Q: The target is Immunity protein 51 from Chryseolinea: MSLLSSTRYKFSFRPAYGSDKMLIEFITGAEREEFLPDFLDALKSFNPKLESTLDLWMNDEIQVNVNSDLGNFSLSKDIWGFAFAWADENQQCVKKISDLLAHDHRFEAVDHLDKV

The starting binder is a nanobody: QVQLQESGGGLVQPGGSLRLSCAASGLTSDDYILGWFRQAPGKEREFVAMIFLSNDSTDYADSVKGRFTISRDNGKNTVYLQMDSLKPEDTAVYYCAARLVLPGSTILGRTKTSWGQGTQVTVSS

With each chain numbered sequentially, where do they meet?

A: Nonpolar binder residues gather around target Ile79, Trp80 and Phe82, while the binder's CDR3 loop also reaches target Tyr17, Met58, Asn59 and Asp78. Every structure and binding outcome here comes from computation rather than experiment.

Q: In the binder's CDR3, Ala97 rests against target Trp80 and Val101 grazes target Tyr17. Is predicted binding stronger or weaker with Ala97Val and Val101Pro?

A: Weaker. No reliable pose emerges, so contacts cannot explain the loss.

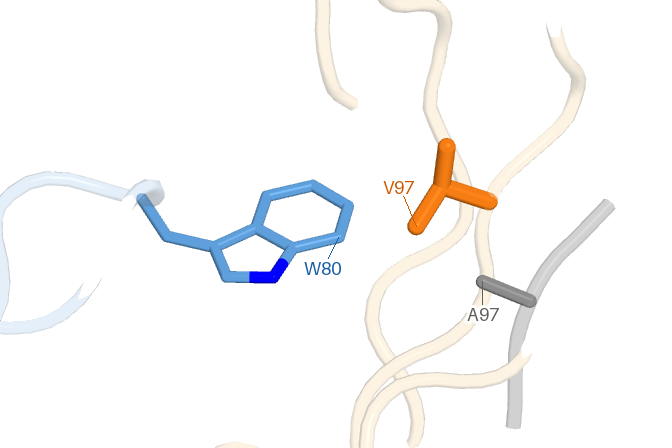
Ala97Val beside target Trp80, with the old side chain gray, the new one orange and the target's residues blue. Dashes in these pictures mark polar contacts in a single prediction; the text goes by what most predictions agree on, which may be fewer bonds.

Q: Also in CDR3, Ser105 brushes target Asp88 and Ile107 has no steady contact. How would Ser105Lys with Ile107Pro change engagement?

A: They strengthen predicted engagement, and both carry forward. Pro107 sits against target Leu23, Phe84 and Trp86, while Lys105 only skims target Ala16 and Tyr17. Binder Ser57 and Asp59 gain a hydrogen bond and a salt bridge, respectively, to target Lys115. Covering the nonpolar patch may help, though neither mutation is isolated.

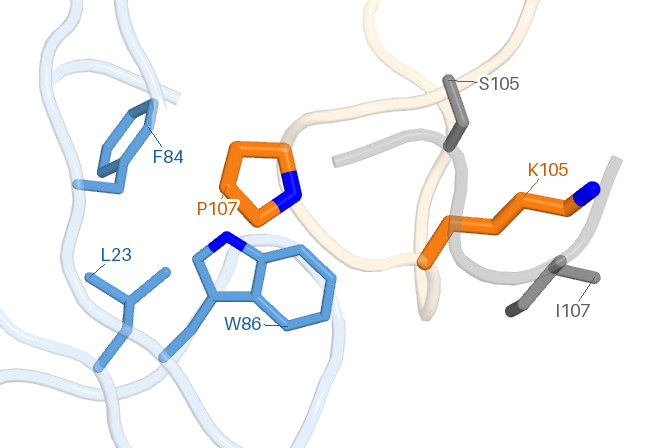
Ile107Pro and Ser105Lys with target Leu23, Phe84 and Trp86.

Q: CDR3's Arg99 forms a salt bridge with target Asp78 and leans on Trp80; binder Thr111 has a backbone hydrogen bond to target Asn59. Do Arg99Asp and Thr111Asp undermine the best design so far?

A: Yes, predicted binding falls sharply. The pose becomes uncertain, possibly because the added negative charges repel target Asp78.

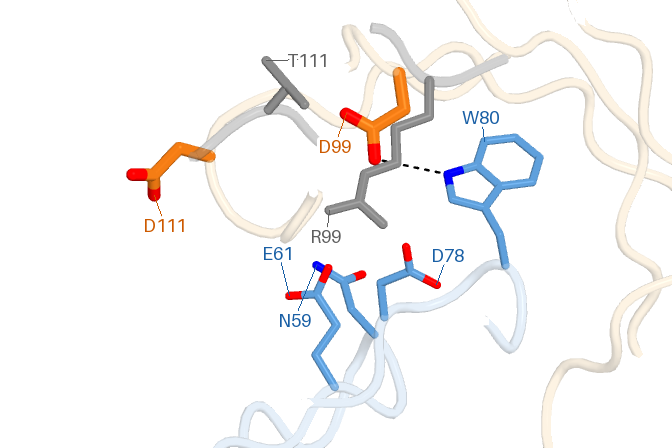
Arg99Asp and Thr111Asp with target Asn59, Glu61, Asp78 and Trp80.

Q: CDR1's Asp31 hydrogen-bonds to target Tyr17, and CDR2's Asp59 pairs with target Lys115. Does the nanobody bind better with Asp31Asn and Asp59Tyr?

A: No, it is predicted to bind worse. Asn31 has no steady partner, and Tyr59 turns to target Thr28, Gly29 and Glu31. The new contacts apparently fail to replace those lost.

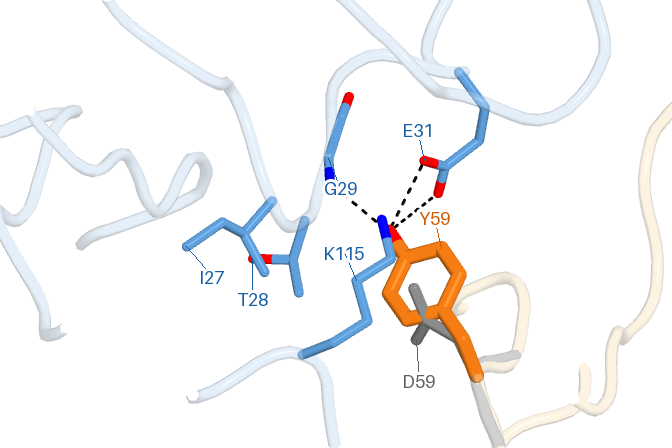
Asp59Tyr with target Ile27, Thr28, Gly29, Glu31 and Lys115.

Q: CDR3's Leu108 makes no consistent target contact. Tell me if Leu108Tyr compromises binding.

A: No, predicted binding is about the same. Tyr108 meets target Trp86 without evident benefit, so leucine stays.

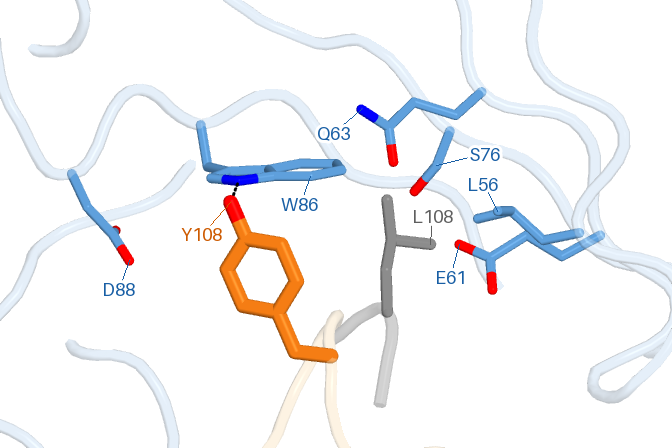
Leu108Tyr with target Leu56, Glu61, Gln63, Ser76, Trp86 and Asp88.

Q: CDR2's Phe52 lies against target Phe82, Lys115 and Val116. Pick the word for the Phe52Ile variant's predicted binding: stronger or weaker?

A: Weaker. Ile52 keeps only target Val116, and binder Ser57 and Thr106 lose contacts too. The smaller, branched side chain probably cannot span the surface the ring covers.

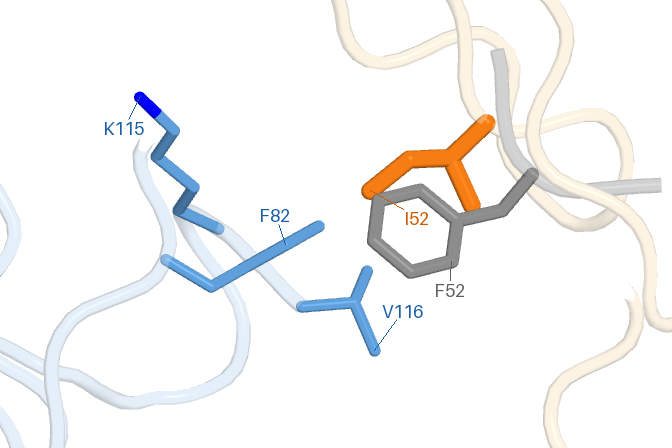
Phe52Ile with target Phe82, Lys115 and Val116.

Q: CDR3's Leu102 just reaches target Tyr17. How would Leu102Phe change engagement?

A: It weakens modelled engagement. Phe102 finds no steady contact, and hydrogen bonds vanish from binder Gly104 to target Tyr17 and binder Ser57 to target Lys115. The larger ring may displace the loop.

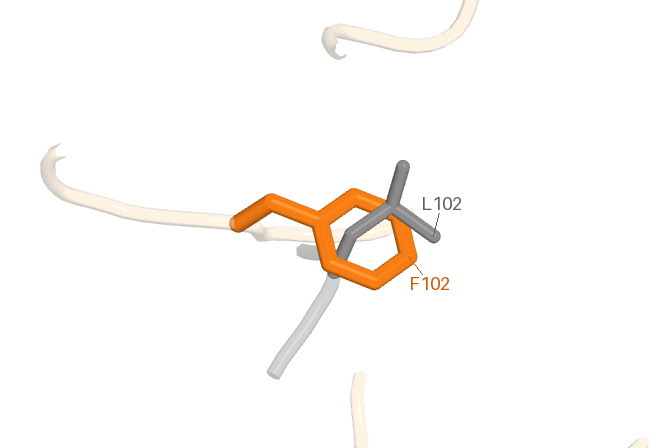
Leu102Phe, with no target residue near enough to draw.

Q: CDR2's Ser54 grazes target Tyr17. Does Ser54Arg undermine what the best design so far does well?

A: No, it builds on it with a large predicted gain, and is kept. Arg54 itself still only grazes that tyrosine. Binder Phe52 trades target Phe82 for Tyr17, binder Leu108 gains target Val116, and binder Ser57 and Asp59 lose their bonds to target Lys115. The benefit may be indirect; the contacts do not explain its size.

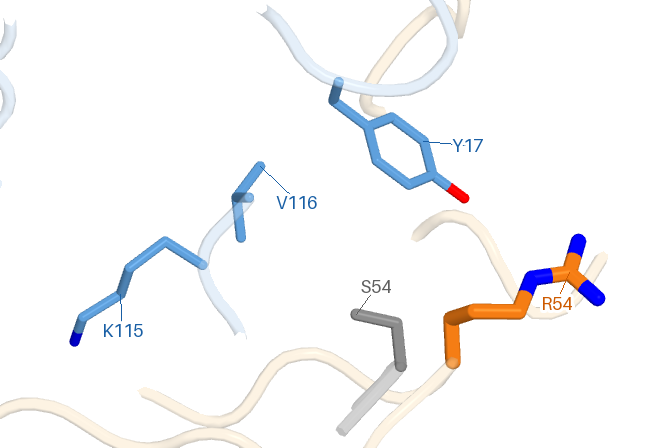
Ser54Arg with target Tyr17, Lys115 and Val116.

Q: CDR3's Gly104 bonds backbone to backbone with target Tyr17 and Gly18. Binder Thr106 touches target Ala16 and Trp86 and hydrogen-bonds to Asp88. Is binding better with Gly104Ser and Thr106Ser?

A: No, it is predicted to be far worse. Both serines merely brush the target, and those hydrogen bonds disappear. The loop may need glycine's backbone freedom, threonine's methyl group, or both.

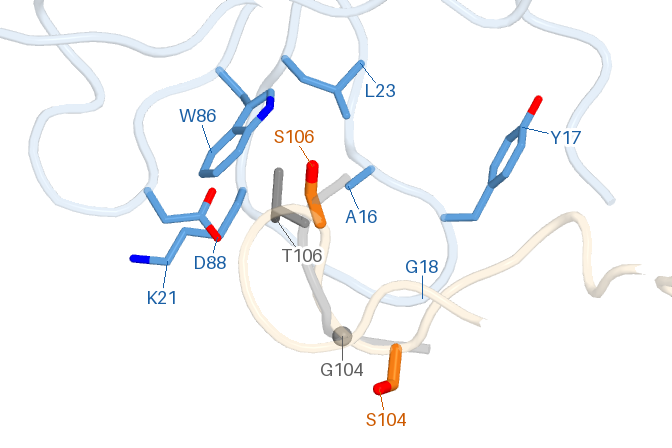
Gly104Ser and Thr106Ser with target residues including Ala16, Tyr17, Gly18, Trp86 and Asp88.

Q: Binder Phe52 now contacts target Tyr17 and Val116, and binder Gly104 has those backbone bonds. Tell me if Phe52Ile with Gly104Thr compromises binding.

A: Yes, predicted binding is badly compromised. Ile52 loses steady contact, and Thr104 only skims target Tyr17. Phe52Ile was unfavorable alone, and a branched residue replacing glycine plausibly adds strain.

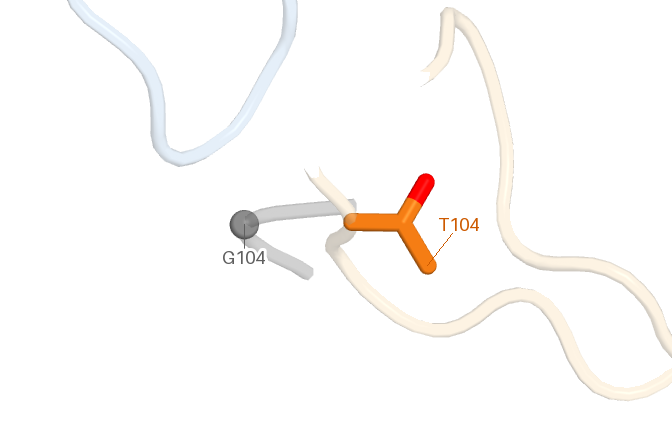
Gly104Thr, with no target residue close enough to show.

Q: Binder Pro103, in CDR3, shares target Tyr17 with binder Phe52. Is predicted binding stronger or weaker with Phe52Met and Pro103Leu?

A: Much weaker. Met52 scarcely reaches target Lys115, Leu103 scarcely reaches target Tyr17, and binder Val101 and Gly104 lose contacts. Both rings may help shape the surface around that tyrosine.

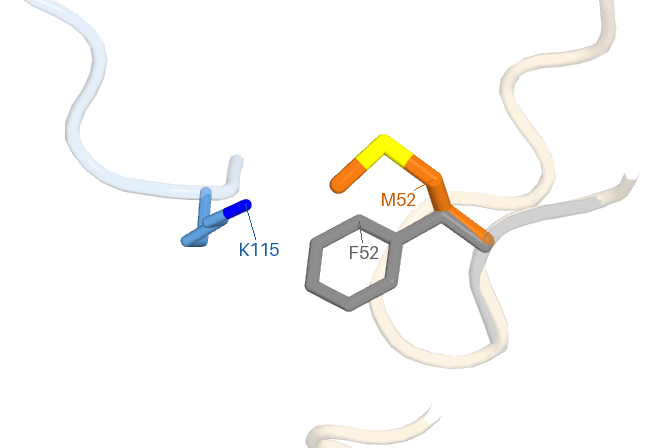
Phe52Met with target Lys115.

Q: Binder Arg99 holds target Asp78 and Trp80, while binder Val101 rests on target Tyr17 and Val116. How would Arg99Phe with Val101Lys change engagement?

A: They greatly weaken predicted engagement. The pose shifts, with Phe99 against target Trp80 and Phe82, and Lys101 forming a salt bridge to target Glu25. This seems poor compensation for losing the original bridge and contacts with target Tyr17.

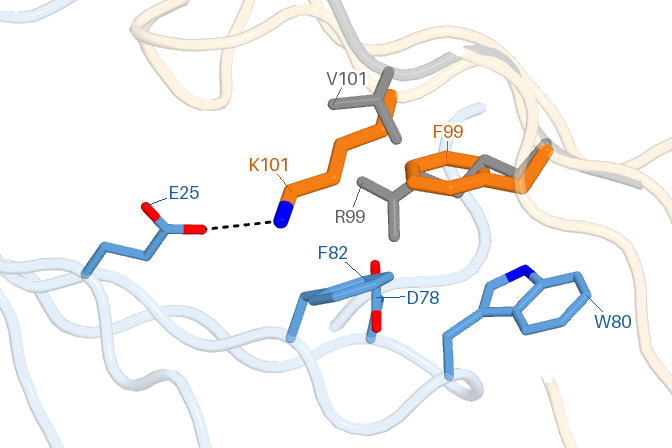
Arg99Phe and Val101Lys with target Glu25, Asp78, Trp80 and Phe82.

Q: CDR2's Ser57 lightly touches target Asp114, and CDR3's Lys112 brushes target Met58. Do Ser57Asn and Lys112Pro undermine the best design so far?

A: No, they improve predicted binding, and both carry forward. Asn57 hydrogen-bonds to target Asp114's backbone and lies against target Lys115, which regains its salt bridge with binder Asp59. Pro112 only skims target Met58 and Asn59. Asparagine's reach or proline's stiffness could be responsible.

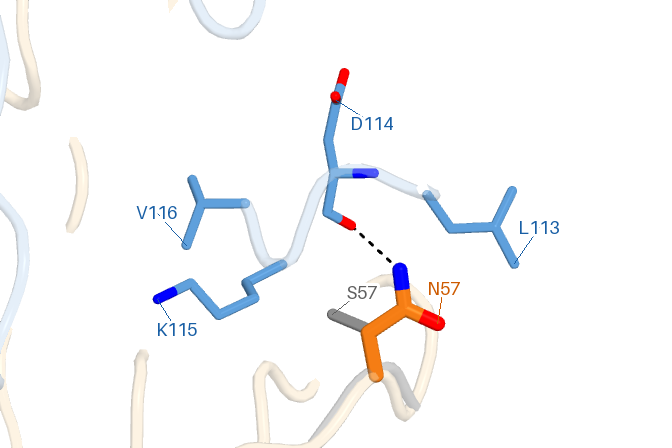
Ser57Asn with target Leu113, Asp114, Lys115 and Val116.

Q: CDR1's Ile33 nestles against target Trp80, Phe82 and Val116, and binder Asn57 has that new hydrogen bond. Is binding better with Ile33Leu and Asn57Ile?

A: No, it is predicted to be about the same, and neither is kept. Leu33 retains the same partners. Ile57 contacts target Asp114 and Lys115 without the hydrogen bond. Binder Asp59 loses its bridge, but binder Asn55 bonds to target Lys115's backbone, perhaps compensating.

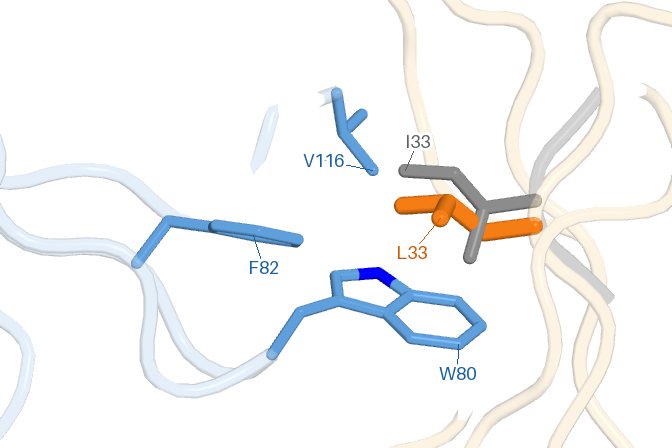
Ile33Leu with target Trp80, Phe82 and Val116.

Q: CDR1's Leu34 grazes target Trp80, and binder Arg99 still engages target Asp78 and Trp80. Tell me if Leu34Asp with Arg99Asn compromises binding.

A: Yes, the predicted loss is large. No dependable pose remains. Asparagine cannot form the salt bridge, and aspartate at a normally buried position may disturb the nanobody's fold.

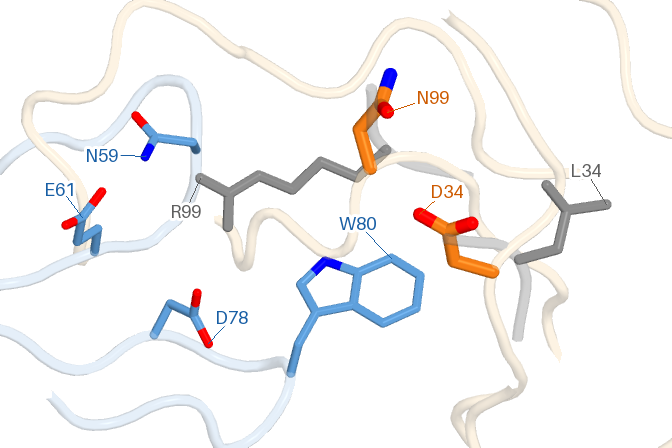
Arg99Asn and Leu34Asp, laid onto the earlier pose, with target Asn59, Glu61, Asp78 and Trp80.

Q: In CDR2, Asn55 brushes target Lys115, and Asp59 forms a salt bridge with it. Which describes predicted binding with Asn55Ile and Asp59Asn: stronger or weaker?

A: Weaker. Ile55 meets target Asp114, but binder Asn59 has no steady partner and binder Asn57 loses its hold. Removing the negative charge may loosen this edge.

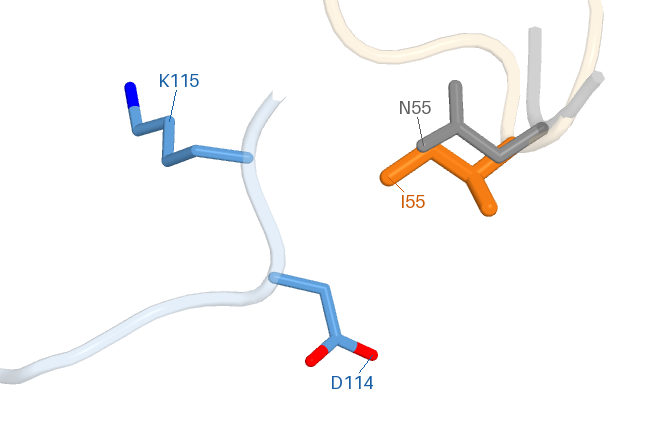
Asn55Ile with target Asp114 and Lys115.

Q: In CDR3, Pro107 covers target Phe84 and Trp86; binder Arg110 lies along target Leu56 and hydrogen-bonds to Gln63. How would Pro107Ala with Arg110His change engagement?

A: They weaken computed engagement sharply. Ala107 makes no steady contact, and His110 only grazes target Asn59 and Glu61. Both replacements may be too small to reach the former partners.

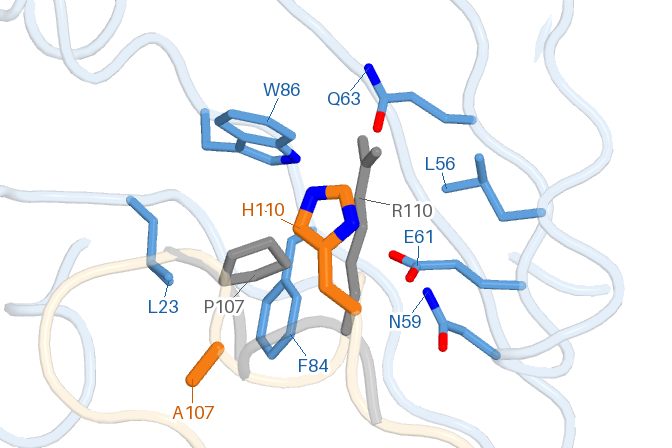
Pro107Ala and Arg110His with target residues including Leu56, Gln63, Phe84 and Trp86.

Q: Which design comes out best overall?

A: The one carrying Ser54Arg, Ser57Asn, Ser105Lys, Ile107Pro and Lys112Pro: QVQLQESGGGLVQPGGSLRLSCAASGLTSDDYILGWFRQAPGKEREFVAMIFLRNDNTDYADSVKGRFTISRDNGKNTVYLQMDSLKPEDTAVYYCAARLVLPGKTPLGRTPTSWGQGTQVTVSS

It is predicted to bind far better than the start, with a confidently modelled interface.

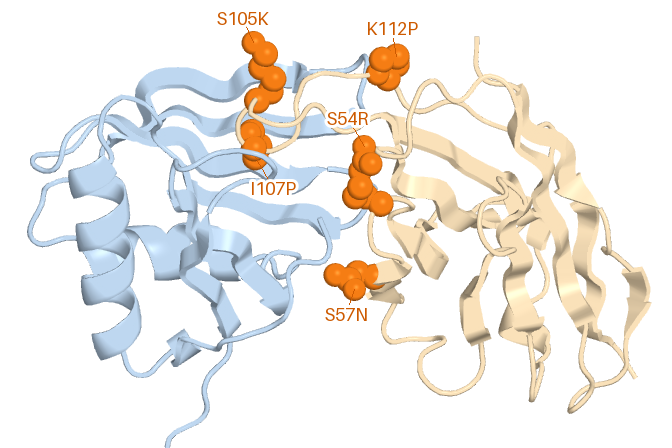
The final complex, with the target pale blue, the binder pale orange and the changed side chains as orange spheres.

Q: What does this target want from a binder?

A: The predictions favor a nonpolar cradle for target Trp80, built from binder Ile33, Phe37, Phe47, Met50 and Ala97, with binder Arg99 pairing with target Asp78. Around target Tyr17, they favor the binder's aromatic Phe52, compact Val101 and Pro103, and hydrogen bonds from Asp31 and the Gly104 backbone. Binder Thr106 and Pro107 cover target Trp86, binder Arg110 reaches target Gln63, and binder Asn57 and Asp59 hold the target's tail around Lys115. Arginine is favored at binder position 54, although it has little direct contact.

They disfavor isoleucine at binder position 52 and phenylalanine at 102. Every variant replacing binder Arg99, Gly104 or Asp59 also fares worse. Each of those carries a second mutation, but keeping both charges and the glycine is the safer choice.